The starting design was a 75-residue, three-helix minibinder set against a largely helical surface of a TetR family transcriptional regulator from Mycobacteriales.

Target sequence: MERPTPDRPVGRDAVRRAVLGTARRLFAARGPRASLREVAEAAGVNLGLIHRHVGNKDDLLSAVLEEGLRHGTARLGSRDDAGDALRSMLLGAAANPDFSRLLVWLSLDPGAVGRPLLDTSTRPARAVARMTDPPPASDLHLALALTVVYAWPVLSEQILDVLELAPAERDGVDSRMADLLAEIVTGSEPGSASGPGSGSGSGSGG

Starting binder sequence: SDDDEDERAMREIRELMEEIEEAAERGDKEEVVEIGFRLFRVAVKAILRGTLSPKQRFEAQLALQTALLAVYLFA

The predicted pose of the binder on its target:
């Protein structure tokens, strides 16, 4: 968490905040093809100021994404438990749909066709995932949960529109999805130790 | 040149990937998060340049996912 100095706000920080906020919205709406000139115009600042206080377009996009990552993470409980961690991950991503949309833009890179099988490149991710206690129930359980984390913030309103959920019925739906992800990651099998009421949670989470 | 910048970025990515793996094996969640943010920044910038080879891009995308996992799980 970064705190400003108490008595002397710097113009650099104010310009940076305005530019980053504008850039986040513009890049989420138009993808990374939006230009620095478009950001400057929308933010009401001179393009030279962006170059001075932020840098080039890559610097701006990187700063937007880094800020989005820091802002979107919610620390609602223990980070040791894979279920609690995935719950926090979903809630953070859902709270910042502009950031989530931009992450999906990056992930849909058309040049990534024909993936090589490189086992050594996946070892760090597996080591990180194993730091949780309890760990994810399996790689597939984690993969399902992460897919929902990426997709839900971007697609949930569309899906809920199709399902005809009224605005009042949507209250707490992100929390319910987060609870389901926590259950998935910890390996709750359908019809296992979970009771019908707890397993169906939709009536009680409401 | 673009090739030189890309190779420097990929070298840094590979170093950070080794560092985050080692920190994870030690159970050092604070270090994993710190490295995760650094790895995120480098991977995002490399991907955004748009000049990586397909193999480099796949590797940078895996690094991006590792960084996201680290930060989201433990930040």
């Amino acid at each position: 968490m970064e705190r400003p100095t108490p008595d002397r706000p710097v113009g650099r920080d104010a310009v940076r905040r305005a530019v980053l906020g504008t850039a986040r919205r513009l890049f989420a709406a138009r993808g990374p093809r939006a230009s620095l000139r478009e950001v400057a115009e929308a933010a009401g600042v001179n393009l030279g100021l962006i170059h001075r206080h932020v840098g080039n377009k890559d610097d701006l996009l990187s700063a937007v994404l880094e800020e989005g990552l820091r802002h979107g993470t919610a620390r609602l409980g223990s980070r040791d438990d894979a279920g609690d961690a995935l719950r926090s991950m979903l809630l953070g991503a859902a709270a910042n749909p502009d950031f989530s949309r931009l992450l999906v833009w990056l992930s849909l890179d058309p040049g990534a066709v024909g993936r090589p099988l490189l086992d050594t490149s996946t070892r760090p991710a597996r080591a990180v995932a194993r730091m949780t206690d309890p760990p994810p129930a399996s790689d597939l359980h984690l993969a399902l949960a992460l897919t929902v984390v990426y997709a839900w913030p971007v697609l949930s309103e569309q899906i809920l529109d199709v399902l005809e959920l009224a605005p009042a019925e949507r209250d707490g739906v992100d929390s319910r999805m987060a609870d389901l992800l926590a259950e998935i990651v910890t390996g709750s099998e359908p019809g296992s130790a979970s009771g019908p009421g707890s397993g169906s949670g939709s009536g009680s989470g409401g | 040149s673009d090739d030189d910048e890309d190779e420097r970025a990929m070298r840094e990515i590979r170093e950070l990937m080794e560092e985050i793996e080692e920190a994870a094996e030690r159970g050092d969640k604070e270090e994993v998060v710190e490295i995760g943010f650094r790895l995120f920044r480098v991977a995002v910038k490399a991907i955004l340049r748009g000049t990586l080879s397909p193999k480099q891009r796949f590797e940078a995308q895996l690094a991006l996912q590792t960084a996201l996992l680290a930060v989201y799980l433990f930040a």

Binder helix 1 lay along the target from Arg123 to Met131. Helix 2 placed Phe37, Phe40, Val44 and Leu48 against a hydrophobic strip that included target Leu61, Leu65 and Leu69. Helix 3 ran from the loop around target Arg115 to target Arg79. All structures and binding outcomes were computed, reflecting the predicted quality of the interface without experimental support. Substitutions always refer to the binder.

## Variant 1: p.Phe58Tyr

p.Phe58Tyr yielded a binder predicted to grip the target about as firmly as the starting design. Both rings, early in helix 3, rested against target Arg115 and Pro116. Tyrosine and neighbouring binder Glu59 also reached target Leu118, without evident benefit, and the starting design remained the current lead.

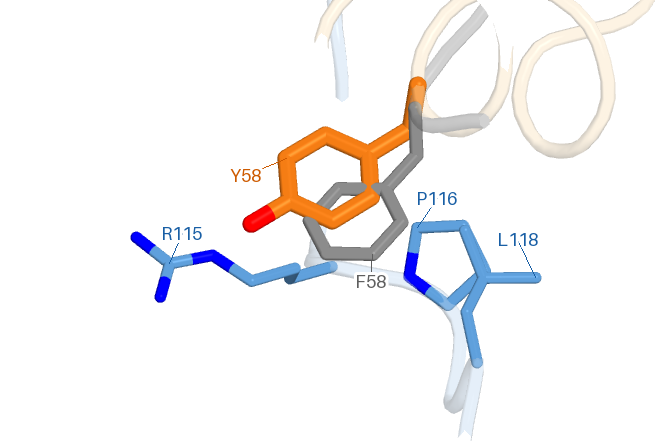
p.Phe58Tyr, with the old side chain in gray, the new one in orange and target Arg115, Pro116 and Leu118 in blue. The close-ups each come from a single predicted structure, whose polar contacts are dashed; the text counts only contacts that most of the models share.

## Variant 2: p.Ala75Gly

Predicted engagement of the target by the p.Ala75Gly variant was essentially unchanged. The terminal residue lost its backbone hydrogen bonds to target Arg75 and Arg79, while binder Val44 and Ile47 gained possibly compensating contact with target Leu106. Alanine was retained.

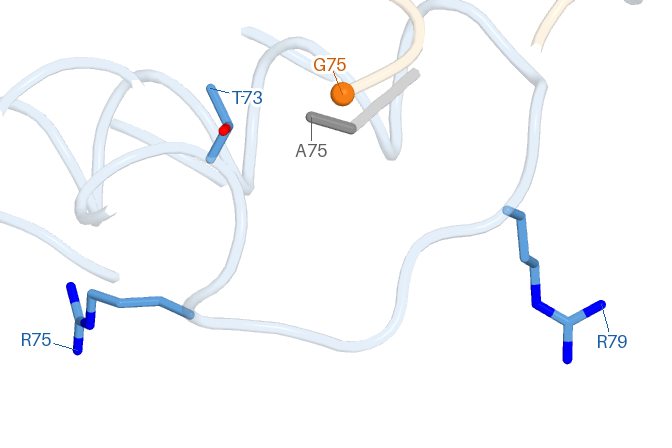
p.Ala75Gly beside target Thr73, Arg75 and Arg79.

## Variant 3: p.Tyr72Gly

Within the binder, p.Tyr72Gly increased predicted affinity. The tyrosine, late in helix 3, had lain against target Leu69, Thr73 and Met89, whereas glycine only grazed target Ala85 and Met89. Elsewhere, binder Arg41, Val44 and Lys55 gained packing against target Glu66, Leu106 and Pro116, respectively. Removing the bulky ring may have let the helices settle better. This variant became the current lead.

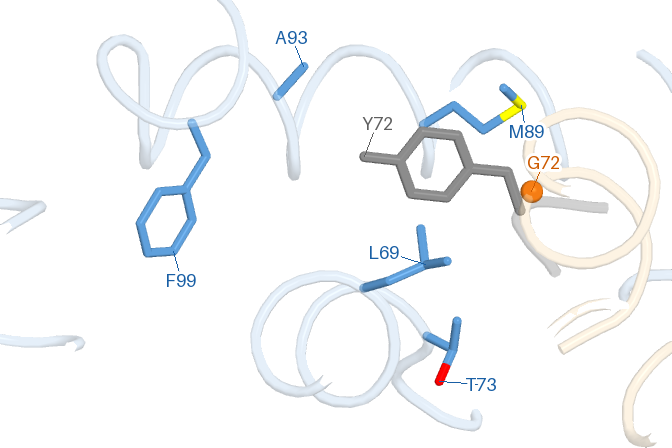
p.Tyr72Gly among target Leu69, Thr73, Met89, Ala93 and Phe99.

## Variant 4: p.Leu48Val

p.Leu48Val gave a modelled grip about as firm as that of the current lead. In helix 2, leucine had touched target Asp58, Ser62 and Leu106; the shorter valine met target Asp58 and Leu61. One hydrophobic contact apparently replaced another, and the substitution was not kept.

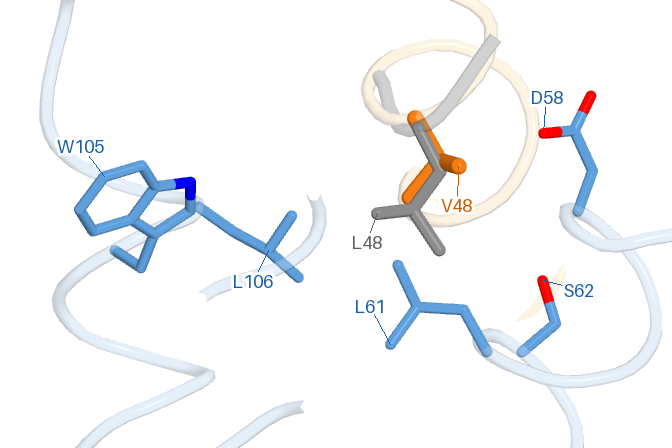
p.Leu48Val near target Asp58, Leu61, Ser62 and Leu106.

## Variant 5: p.Leu62Lys + p.Val71Leu

Predicted engagement by the p.Leu62Lys + p.Val71Leu variant waned sharply. In helix 3, Leu62 had brushed target Ser121 and Val71 had rested on target Leu69. The variant could not be placed reliably, leaving the effects of added charge and added bulk unresolved. Neither substitution was kept.

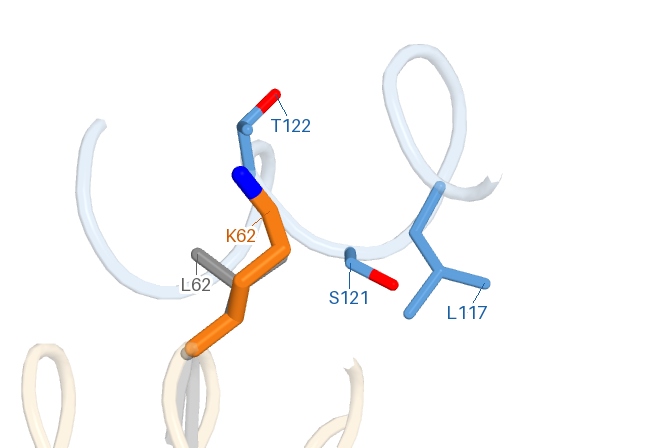
p.Leu62Lys, overlaid on the earlier design's pose, with target Leu117, Ser121 and Thr122.

## Variant 6: p.Phe58Arg + p.Gln65Phe

The p.Phe58Arg + p.Gln65Phe pair greatly decreased predicted affinity and was discarded. Binder Phe58 had contacted target Pro116, while Gln65, midway along helix 3, had hydrogen-bonded to target Ser107 and Tyr150. Phenylalanine cannot form those bonds, but no dependable complex emerged and neither substitution could be singled out.

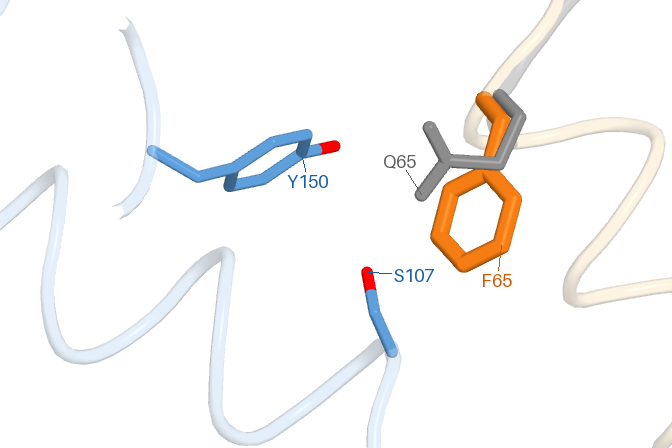
p.Gln65Phe, overlaid on the earlier design's pose, with target Ser107 and Tyr150.

## Variant 7: p.Leu62Lys + p.Gly72Tyr

p.Leu62Lys + p.Gly72Tyr yielded a binder expected to grip far less firmly than the current lead, and was set aside. Both positions had made only marginal contact, and the variant's placement was uncertain. Because the starting design had docked with Tyr72, Lys62 was the likely cause, perhaps because its charge suited the surroundings of target Leu117 poorly.

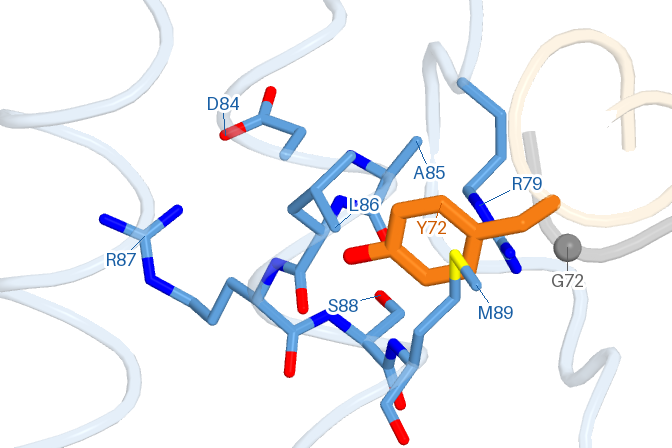
p.Gly72Tyr, overlaid on the earlier design's pose, with target Arg79, Ala85, Leu86 and Met89.

## Variant 8: p.Phe37Glu

Computed engagement by the p.Phe37Glu variant persisted at about the same level. The helix 2 ring had covered target Leu69 and Arg70, whereas glutamate scarcely reached the leucine, and binder Arg41 lost its salt bridge to target Glu66. These contacts appeared dispensable, although the substitution was not adopted.

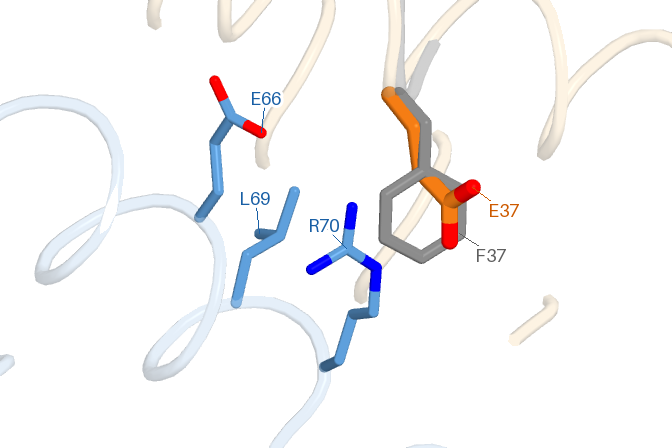
p.Phe37Glu beside target Glu66, Leu69 and Arg70.

## Variant 9: p.Lys45Arg

In helix 2, p.Lys45Arg did not appreciably alter predicted affinity. Lysine had skimmed target Ser62, while arginine formed a salt bridge with target Asp59. Binder Lys55 and Phe58 both lost contact with target Pro116, possibly cancelling any gain. Lysine was retained.

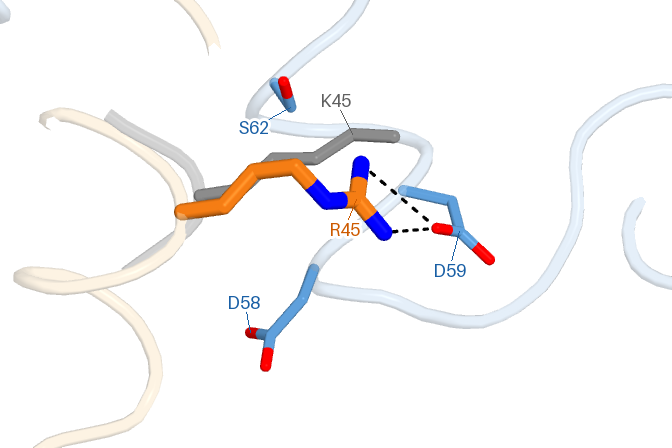
p.Lys45Arg facing target Asp58, Asp59 and Ser62.

## Variant 10: p.Leu62Ile

p.Leu62Ile produced a binder predicted to hold about as firmly as the current lead. A glancing contact with target Ser121 gave way to packing against target Thr120. The exchange preserved size and hydrophobicity, plausibly explaining its tolerance, and was not carried forward.

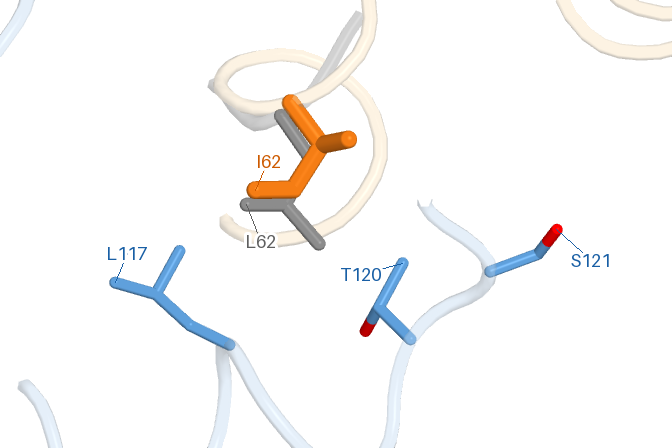
p.Leu62Ile near target Leu117, Thr120 and Ser121.

## Variant 11: p.Phe58Arg + p.Leu62Ile

Modelled engagement by the p.Phe58Arg + p.Leu62Ile variant fell steeply, and the pair was dropped. The ring that had met target Pro116 was gone, and no reliable binding mode remained. Since Ile62 alone was tolerated, Arg58 was implicated, by itself or in combination. With binder Lys55 nearby, it may have concentrated too much positive charge near target Arg115.

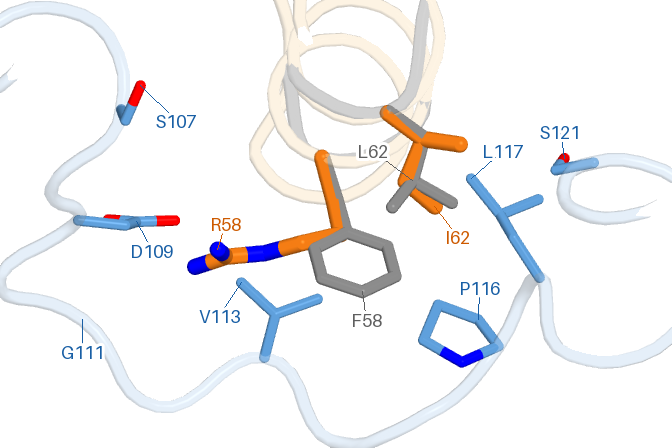
p.Phe58Arg + p.Leu62Ile, overlaid on the earlier design's pose, with target Val113, Pro116, Leu117 and Ser121.

## Variant 12: p.Lys55Asp

Near the start of helix 3, p.Lys55Asp increased predicted affinity. Lysine had leaned on target Pro116; aspartate lightly touched target Ala112 and Arg115, and binder Met17 gained contact with target Ser121. Direct packing explained little, but a negative charge probably suited the nearby arginine better. This variant became the current lead, retaining Gly72.

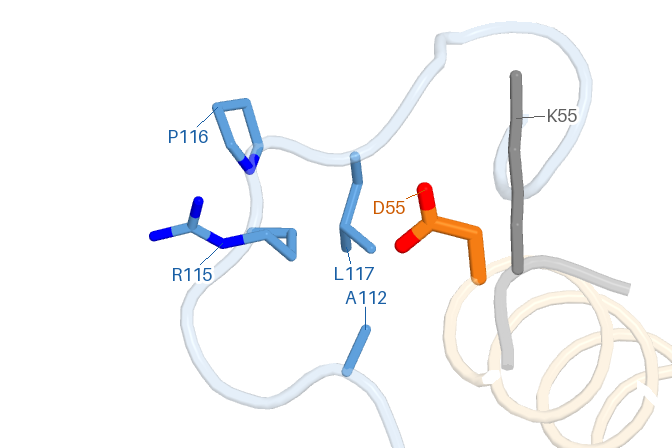
p.Lys55Asp beside target Ala112, Arg115, Pro116 and Leu117.

## Variant 13: p.Ala70Ile

p.Ala70Ile yielded a far weaker predicted grip than that of the current lead. Both helix 3 side chains contacted target Val128, but with isoleucine present, binder Val32 lost its own contact with that residue. The branched side chain may have crowded a closely fitted site. Alanine was retained.

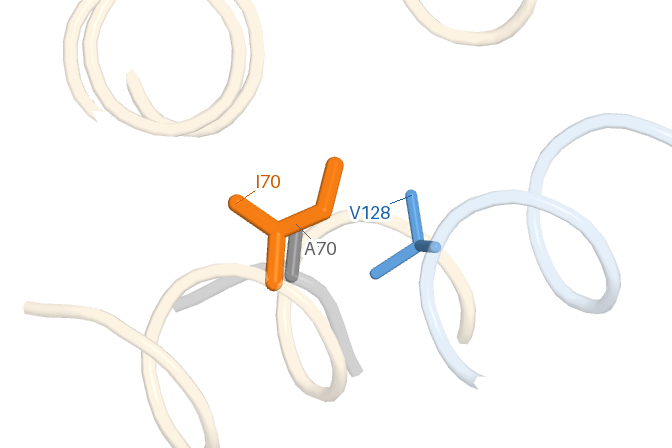
p.Ala70Ile against target Val128.

## Variant 14: p.Leu48Val

Predicted engagement by the p.Leu48Val variant, now carrying Asp55, was largely unchanged. Valine kept contact with target Leu61 and exchanged target Leu106 for Asp58. Binder Val44 and Leu64 also parted from target Leu106, apparently at little cost. The current lead stood.

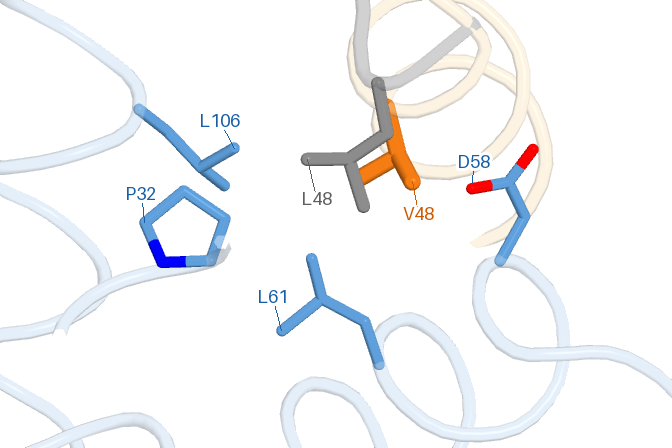
p.Leu48Val near target Pro32, Asp58, Leu61 and Leu106.

## Variant 15: p.Phe74Asp

At the end of helix 3, p.Phe74Asp greatly decreased predicted affinity and was rejected. Phenylalanine had covered target Val128, Met131 and Thr132, whereas the variant had no trustworthy placement. A short, charged side chain was presumably a poor match for this mostly nonpolar patch.

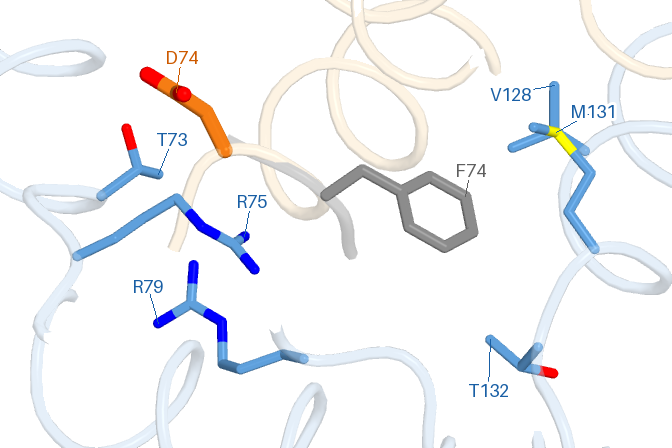
p.Phe74Asp, overlaid on the earlier design's pose, with target Arg79, Val128, Met131 and Thr132.

## Variant 16: p.Leu48Val + p.Gln65Asn

p.Leu48Val + p.Gln65Asn yielded a binder predicted to grip more firmly than the current lead. Valine again met target Asp58 and Leu61. Glutamine had hydrogen-bonded to target Tyr150, but the shorter asparagine made no persistent target contact. Meanwhile, binder Arg57 gained a hydrogen bond to the backbone of target Leu106, and binder Gln61 and Ile20 reached target Ala112 and Val128, respectively.

Because Val48 alone had been neutral, the gain pointed to Asn65, possibly together with valine. A smaller residue may have let helix 3 sit closer to the target loop. Both substitutions entered the current lead.

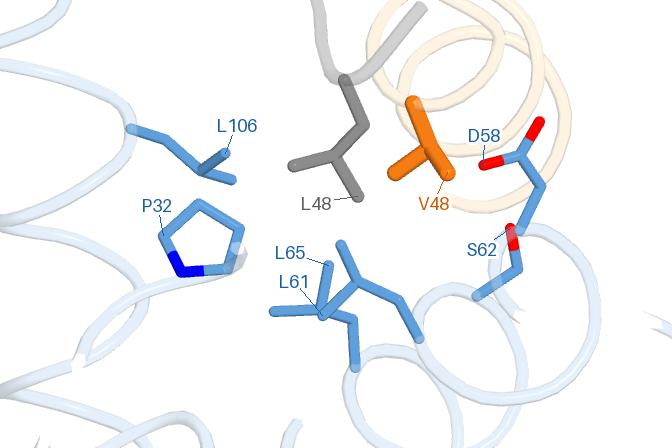
p.Leu48Val among target Asp58, Leu61, Ser62, Leu65 and Leu106.

## Variant 17: p.Val44Leu

Computed engagement by the p.Val44Leu variant stayed about level. Either helix 2 residue rested against target Ser62 and Leu65, suggesting room for an extra carbon but no reward for it. Valine was retained.

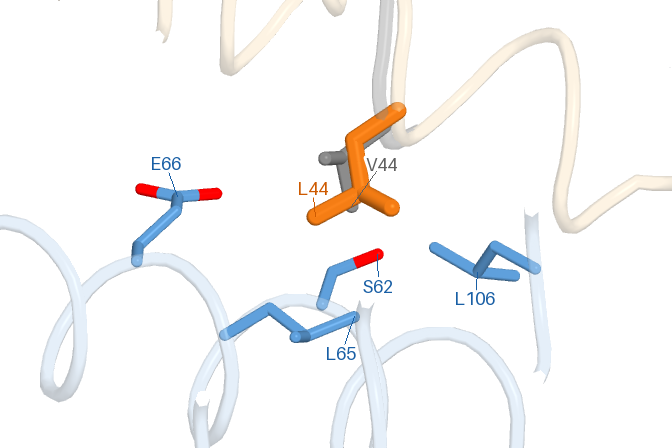
p.Val44Leu beside target Ser62, Leu65, Glu66 and Leu106.

## Variant 18: p.Phe58Arg

The p.Phe58Arg substitution left predicted affinity about the same and was not adopted. Phenylalanine had contacted target Ala112, Val113, Arg115 and Leu117, with a backbone hydrogen bond to target Gly111. Arginine lay against target Gly114 and Leu117 and hydrogen-bonded to the backbone of target Arg115. Its tolerance here, unlike in variants 6 and 11, may have reflected charge balance from binder Asp55, although other positions also differed.

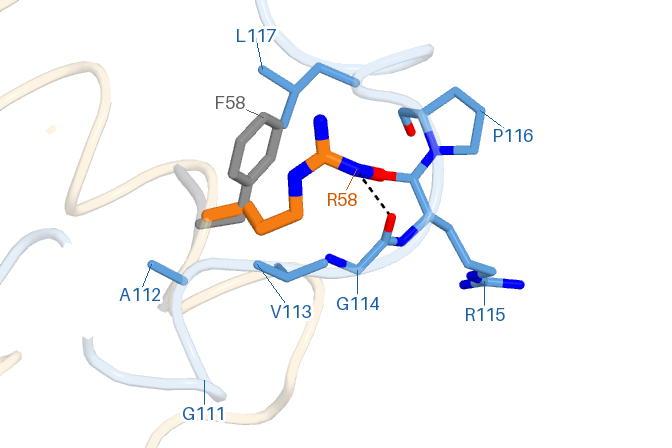
p.Phe58Arg beside target residues Gly111 to Leu117.

## Final design

Variant 16 was the best overall, with far stronger predicted binding than the starting design. It carried p.Leu48Val + p.Lys55Asp + p.Gln65Asn + p.Tyr72Gly, and its interface was modelled with confidence.

Final binder sequence: SDDDEDERAMREIRELMEEIEEAAERGDKEEVVEIGFRLFRVAVKAIVRGTLSPDQRFEAQLALNTALLAVGLFA

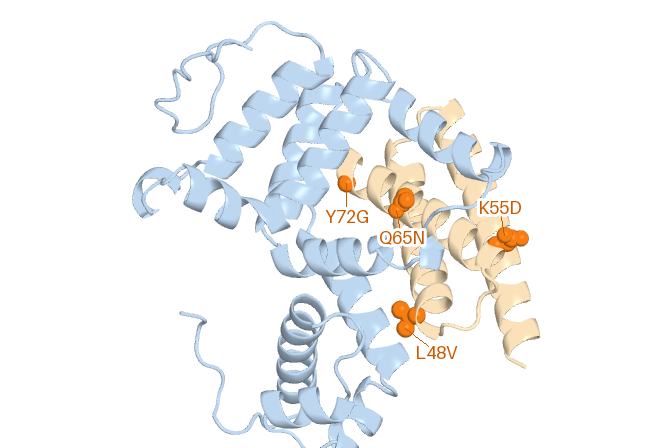
The final complex, with the target in pale blue, the binder in pale orange and side chains that differ from the start as orange spheres.

## What the predictions favored

The predictions favored a hydrophobic core with complementary charges at its edges. Binder Phe40, Val44, Leu68 and Val71 covered the surface formed by target Leu65, Leu69, Phe99 and Leu103, while binder Leu69, Ala70 and Phe74 met the helix around target Val128 and Met131. Binder Glu21, Lys29, Asp55 and Arg57 formed salt bridges with target Arg123, Asp80, Arg115 and Asp109, respectively. Many of these positions were never varied, so their roles rested on contacts alone.

Along binder helix 3, the preferred residues were aspartate at 55, asparagine at 65 (alongside Val48), a small alanine at 70, glycine at 72 and a hydrophobic phenylalanine at 74. Binder positions 44, 45, 48 and 62 accepted conservative exchanges, and 37 even accepted glutamate. The predictions argued against bulk at 70, negative charge at 74 and probably lysine at 62, while arginine at 58 depended on its context. Trimming a side chain could help even at the cost of its contacts, whereas an added contact did not ensure stronger predicted binding.